Scientist: The binder covers a target surface made mostly of loops, flanked by a helix and strands. The target is a DUF192 domain-containing protein from Actinomycetes, and the binder is a 67-residue minibinder.

Target: MKLHNGRGWLKKDGTRIAPLEVAASHKKRTRGLLGRNGVEGAFLISPCSGVHTFQMRFPLDVAYLDRSWTVIAIVRMKRNRLGRNRLRARHVLEAEWGALERWGVSRGDRLEIEYDATR

Starting binder: MSKEAKKLFDMVMNAPHYLTVESFIKEALKIAKGDKKKALKIVKEVDKKYKREHGVSSFKEVIEELQ

Predicted starting complex, target first:
Amino acid sequence: MKLHNGRGWLKKDGTRIAPLEVAASHKKRTRGLLGRNGVEGAFLISPCSGVHTFQMRFPLDVAYLDRSWTVIAIVRMKRNRLGRNRLRARHVLEAEWGALERWGVSRGDRLEIEYDATR
Amino acid sequence: MSKEAKKLFDMVMNAPHYLTVESFIKEALKIAKGDKKKALKIVKEVDKKYKREHGVSSFKEVIEELQ
């Protein structure tokens, strides 16, 4: 499924669990969260199967999602690290360190995204 | 530092966010023309420069995989 850039909500079991920003264009996926001082909620990069944190200003929680939106792996990435590529991954979800646990996001969960009507 | 290491270092500093261990190793081997020992030497030079400038040794996993 091809997505578009935009804002909305990350959902689990029909419930909104965090505000969401989606990076789907080549330009936005290339940039990611580089240059930012944090993220308010979740940041989705799609398509994507792995990331790095070189020159990042803050550490990340990283969830890898397959084409069915199932969490196949969660990695907590310190700054200045090079991540692994995961062949089954189609989307990468990023959040501030500790956020995925706070939201109750675990390996095996099926997630959803919902775009804002005006975005 | 060698021309090859400078090339790889510049690639890191301009890398898209979706750069991974696997793609980095592939690029290092390409620069080294398939010579694994040379690729390892190049990556060690990049790691040393990165540590000097950014305070962390970021390529240990790559170095271990190339050995």

Colleague: Binder loop 16–20 runs along target T30 and H52, while other binder residues meet target F54, N80, L82 and R84. All structures and outcomes here are computed, not measured, and real binding may differ.

Scientist: Does Y18->S/Y50->F/S58->A strengthen binding?

Colleague: No, predicted binding stays about the same. Binder position 18 gives up packing against target R29 and T30, and positions 50 and 58 lose their hydrogen bonds to target N80. New contacts, including binder A58 against target F54, may compensate.

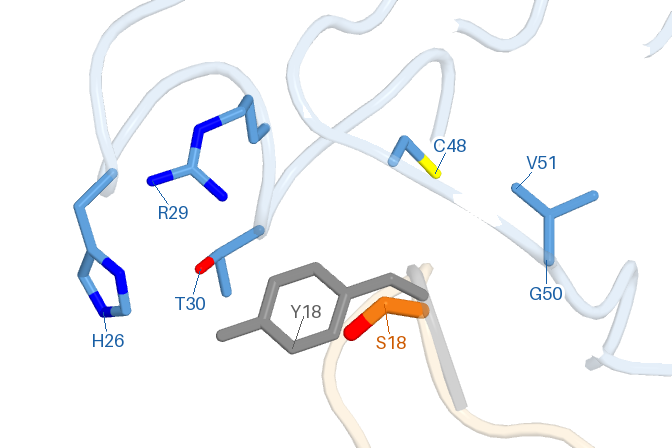
Y18->S near target R29, T30 and G50, with the old side chain gray, the new one orange and target residues blue. Throughout, dashed lines are the polar contacts of just the one model drawn; some don't hold up in repeat predictions, and the text doesn't count them.

Scientist: After P16->N/Y50->V/E61->L, how well does it bind?

Colleague: Far less well, the prediction suggests. The binder cannot be placed reliably. Originally P16 touches target T30, Y50 meets target F54 and N80, and E61 pairs with target R84, so any of these mutations could be responsible.

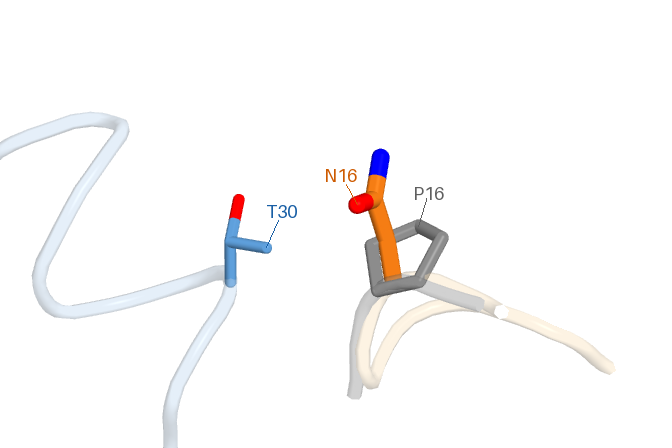
P16->N beside target T30.

Scientist: Does S58->E make a better or worse binder?

Colleague: A much worse one, as modelled. Glutamate gains a salt bridge to target R81, but serine's hydrogen bond to the target N80 backbone goes, and binder L19 loses its packing. The longer side chain may unsettle the fit.

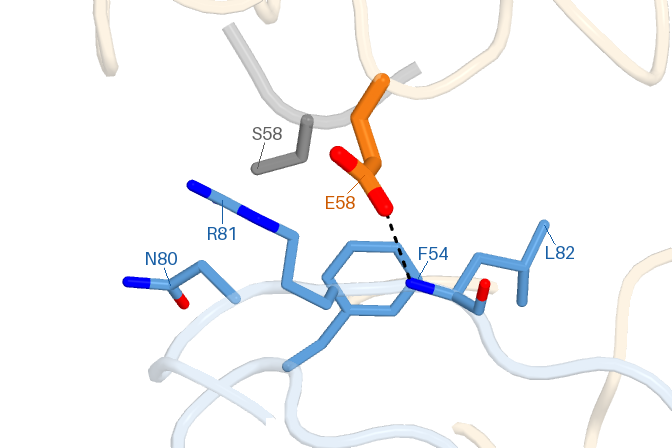
S58->E among target F54, N80, R81 and L82.

Scientist: Is the P16->D variant stronger than the running best?

Colleague: No, it is predicted to be far weaker. Aspartate keeps proline's contacts with target T30 and H52, but binder L19 loses its backbone hydrogen bond to H52. Proline's rigid ring probably holds the loop in shape.

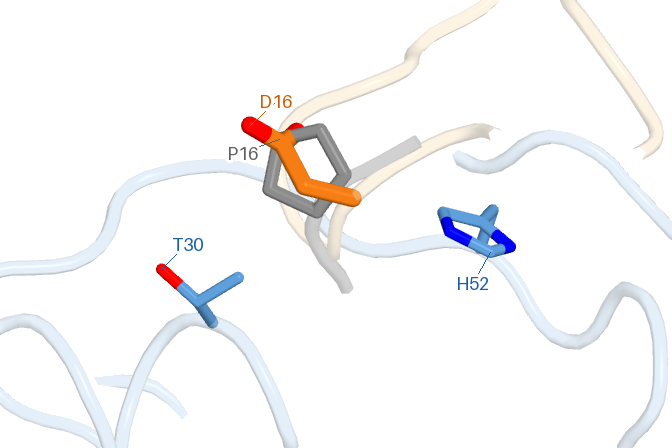
P16->D beside target T30 and H52.

Scientist: Does Y50->F alone strengthen binding?

Colleague: Yes, predicted binding improves, making this the running best. The ring stays against target F54 while losing its hydrogen bond to target N80, and binder F59 now reaches target L82. A purely nonpolar ring seems to suit this hydrophobic patch. The accompanying mutations may have masked that benefit in the first design.

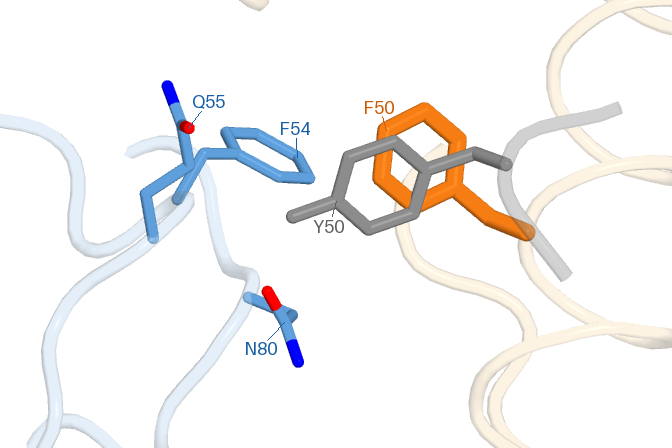
Y50->F near target F54, Q55 and N80.

Scientist: How does it bind after P16->I?

Colleague: It is expected to bind far less well. Isoleucine still touches target T30, but the hydrogen bond to target H52 disappears, and binder H17 loses its backbone bond to T30. A nonpolar side chain apparently cannot replace proline's backbone constraint.

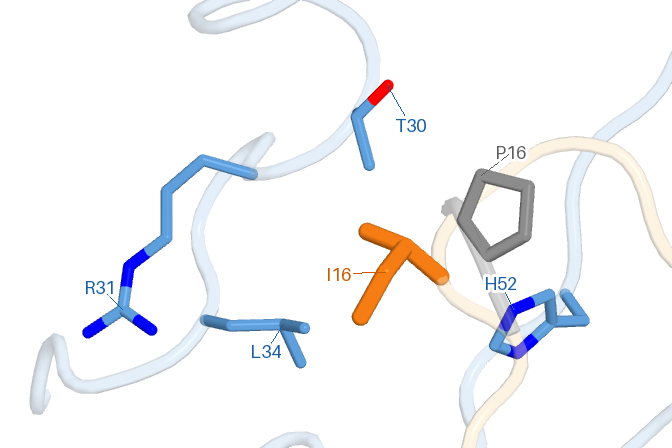
P16->I near target T30 and H52.

Scientist: Is M13->L/P16->I/F50->A better or worse?

Colleague: Much worse in the model. Binder L13 keeps a backbone hydrogen bond to target Q55, but I16 and A50 make no lasting contact, leaving target F54 without the ring at 50. P16->I is harmful alone, so the other mutations' share is unclear.

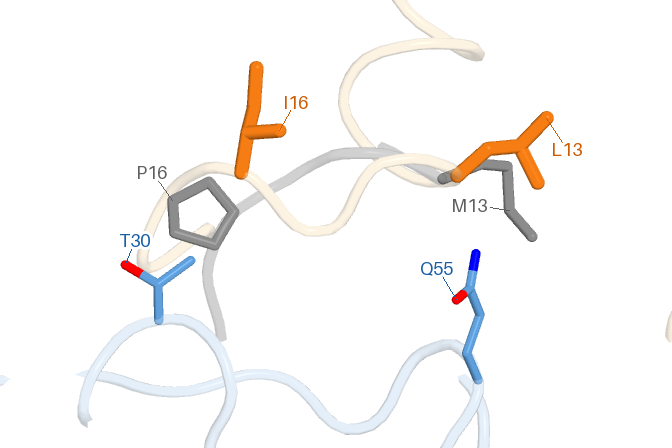
M13->L and P16->I with target Q55 and T30.

Scientist: Is the H17->Q variant stronger than the running best?

Colleague: Yes, it is predicted to be stronger and carries forward. Glutamine preserves histidine's hydrogen bonds to target T30, H52 and E94, adds one to the target L33 backbone, and rests against target L34. Its flexible amide, both donor and acceptor, probably matches these polar groups better.

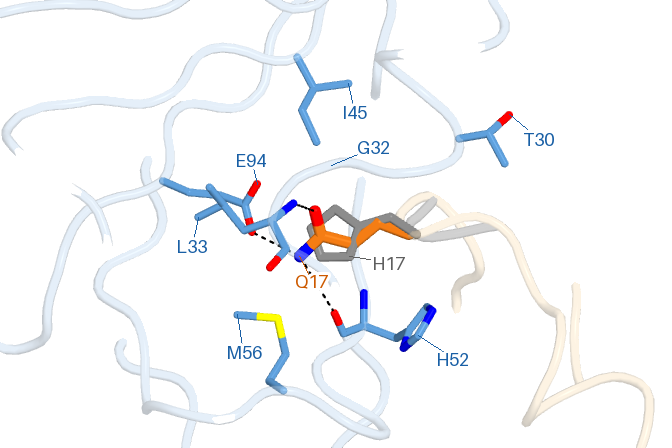
H17->Q among target T30, L33, H52 and E94.

Scientist: Does V21->Y/S58->H/E65->Q strengthen binding?

Colleague: No, computed binding gets far weaker. Binder Y21 keeps valine's contacts and H58 adds a hydrogen bond to target R81, but binder positions 22, 61 and 65 all lose their salt bridges to target R84. That loss is a plausible cause, though no single mutation can be blamed.

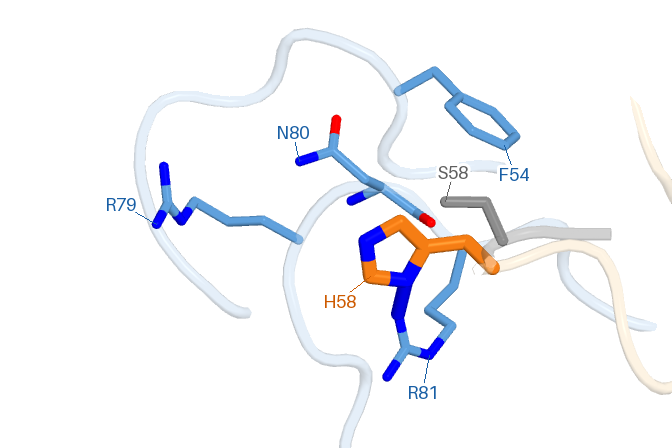
S58->H near target F54, N80 and R81.

Scientist: After P16->Y/L19->N/V21->Y, how well does it bind?

Colleague: Far less well by prediction, with no trustworthy bound arrangement. All three original binder residues make backbone hydrogen bonds, to target H52 or G83. Losing proline could be enough, given the earlier designs.

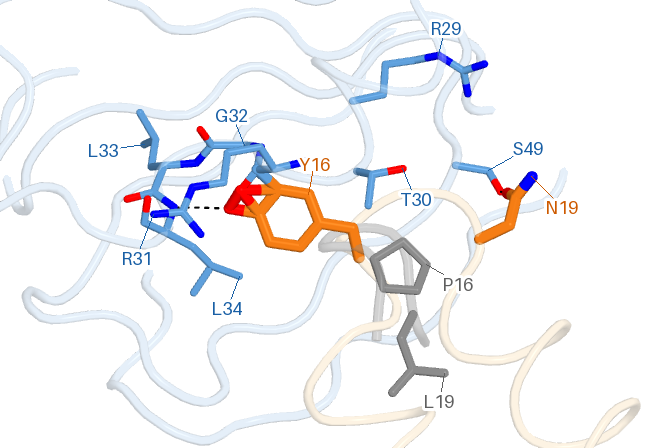
P16->Y and L19->N near target R29, T30 and L34.

Scientist: Does M13->L alone make it better or worse?

Colleague: Neither; predicted binding stays comparable, and methionine remains. Both side chains lie against target Q55, so a similarly sized nonpolar residue seems to serve.

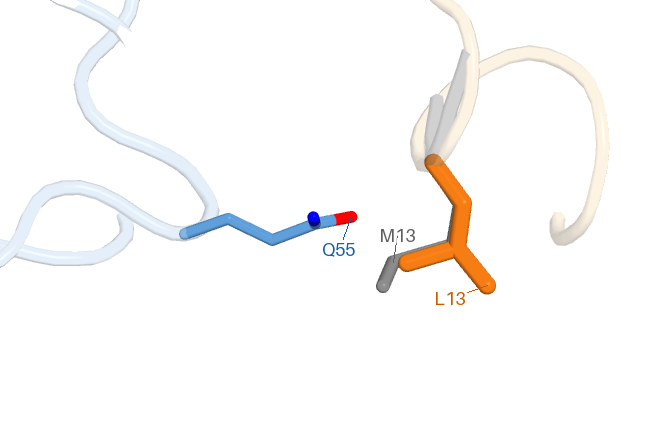
M13->L beside target Q55.

Scientist: Is A15->S/Q17->E/V21->I stronger than the running best?

Colleague: No, it is modelled as far weaker. Binder S15 gains a hydrogen bond to target Q55 and I21 keeps valine's contacts, but E17 loses glutamine's whole hydrogen-bond network. Its carboxylate cannot donate hydrogen bonds and may be repelled by target E94, making it the likeliest culprit, although it is not isolated.

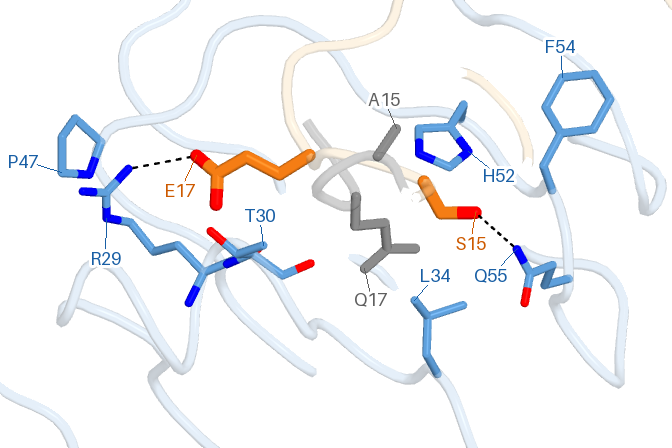
Q17->E and A15->S near target T30, H52 and Q55.

Scientist: Does L19->G/H54->F/E64->K strengthen binding?

Colleague: Yes, the model favors it, and it becomes the running best. Binder G19 sheds leucine's packing on target H52 and L82 but keeps the backbone bond to H52, which binder A15 now also engages. At binder position 54, histidine only grazes target N80, whereas phenylalanine lies against N80 and Q55. Position 64 has no stable target contact either way. A closer loop fit or the new ring could explain the gain.

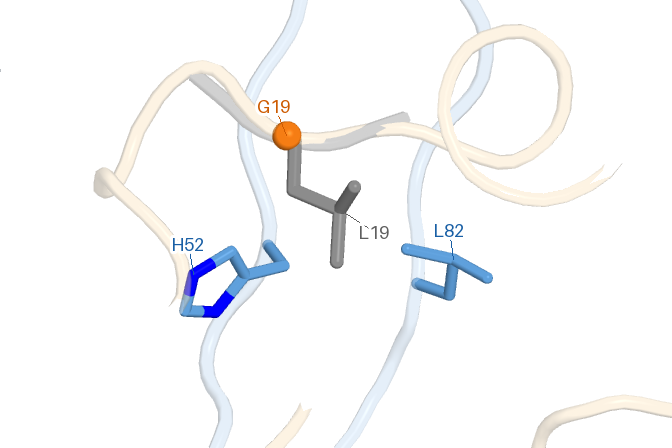
L19->G beside target H52 and L82.

Scientist: How does it bind after V12->I?

Colleague: Far less well, according to the prediction. Both binder residues touch target F54, and binder A15 loses its packing on target H52. The extra carbon may crowd a tight spot, but the contacts hardly explain so large a drop.

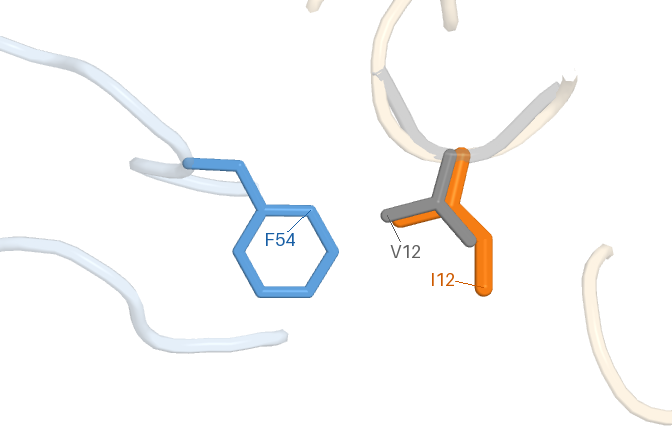
V12->I against target F54.

Scientist: Is Y18->F better or worse?

Colleague: Neither; expected binding is comparable, so tyrosine stays. The ring keeps its contacts with target R29 and T30 and adds target H26, suggesting the hydroxyl contributes little.

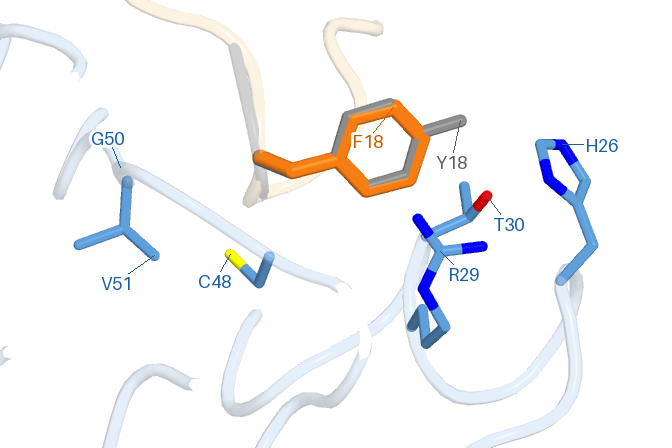
Y18->F near target H26, R29 and T30.

Scientist: Is V21->Y/F54->Y/E65->D stronger than the running best?

Colleague: No, it is predicted to be far weaker. Binder Y21 gains a hydrogen bond to target R84 and D65 keeps the salt bridge, but binder T20 and E22 lose packing against R84, and binder Y54 leaves target Q55. Bulk at 21 may displace its neighbors, though the mutations cannot be separated.

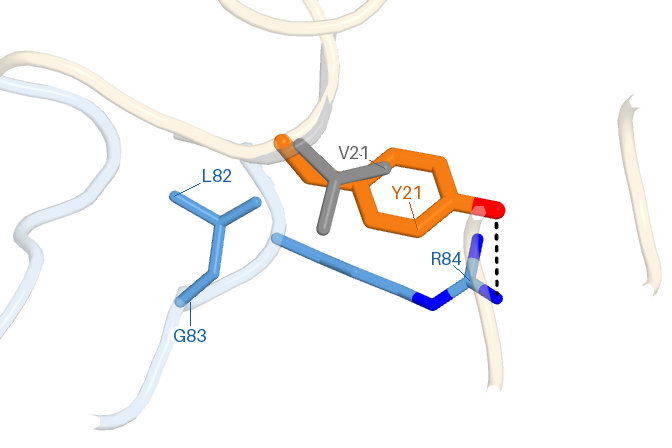
V21->Y beside target L82, G83 and R84.

Scientist: Which design is best overall?

Colleague: The one carrying H17->Q/L19->G/Y50->F/H54->F/E64->K. It is predicted to bind far better than the start, with a confidently modelled interface.

Final binder: MSKEAKKLFDMVMNAPQYGTVESFIKEALKIAKGDKKKALKIVKEVDKKFKREFGVSSFKEVIKELQ

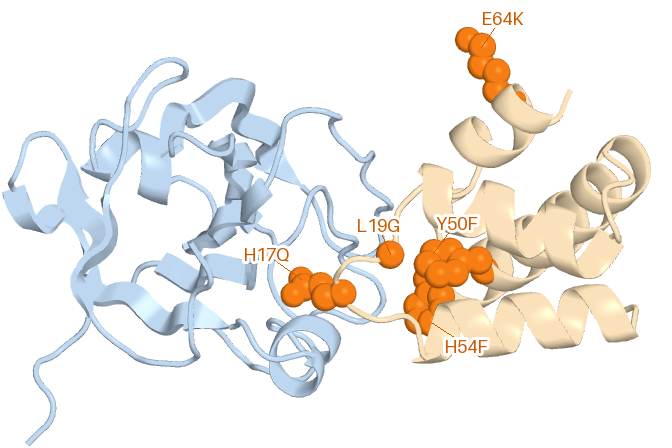
The whole final complex, with the target pale blue, the binder pale orange and side chains that differ from the start as orange spheres.

Scientist: What does this target want from a binder?

Colleague: The predictions favor a loop that hydrogen-bonds through its backbone to target T30 and H52, with proline at binder position 16 and glutamine at 17 reaching target L33 and E94. Around target F54, they favor valine at binder position 12 and phenylalanine at 50. Glycine at 19 and phenylalanine at 54 are supported only jointly, alongside lysine at 64. The best design also keeps binder V21 against target L82 and R84, with glutamates at 22, 61 and 65 pairing with R84. Positions 13 and 18 accept conservative swaps.

The predictions argue against replacing binder P16, isoleucine at 12 and glutamate at 58. Glutamate at 17 and larger residues at 21 look risky too, on evidence from combined mutations only. A new salt bridge or hydrogen bond seems to offer little when it disturbs the surrounding fit.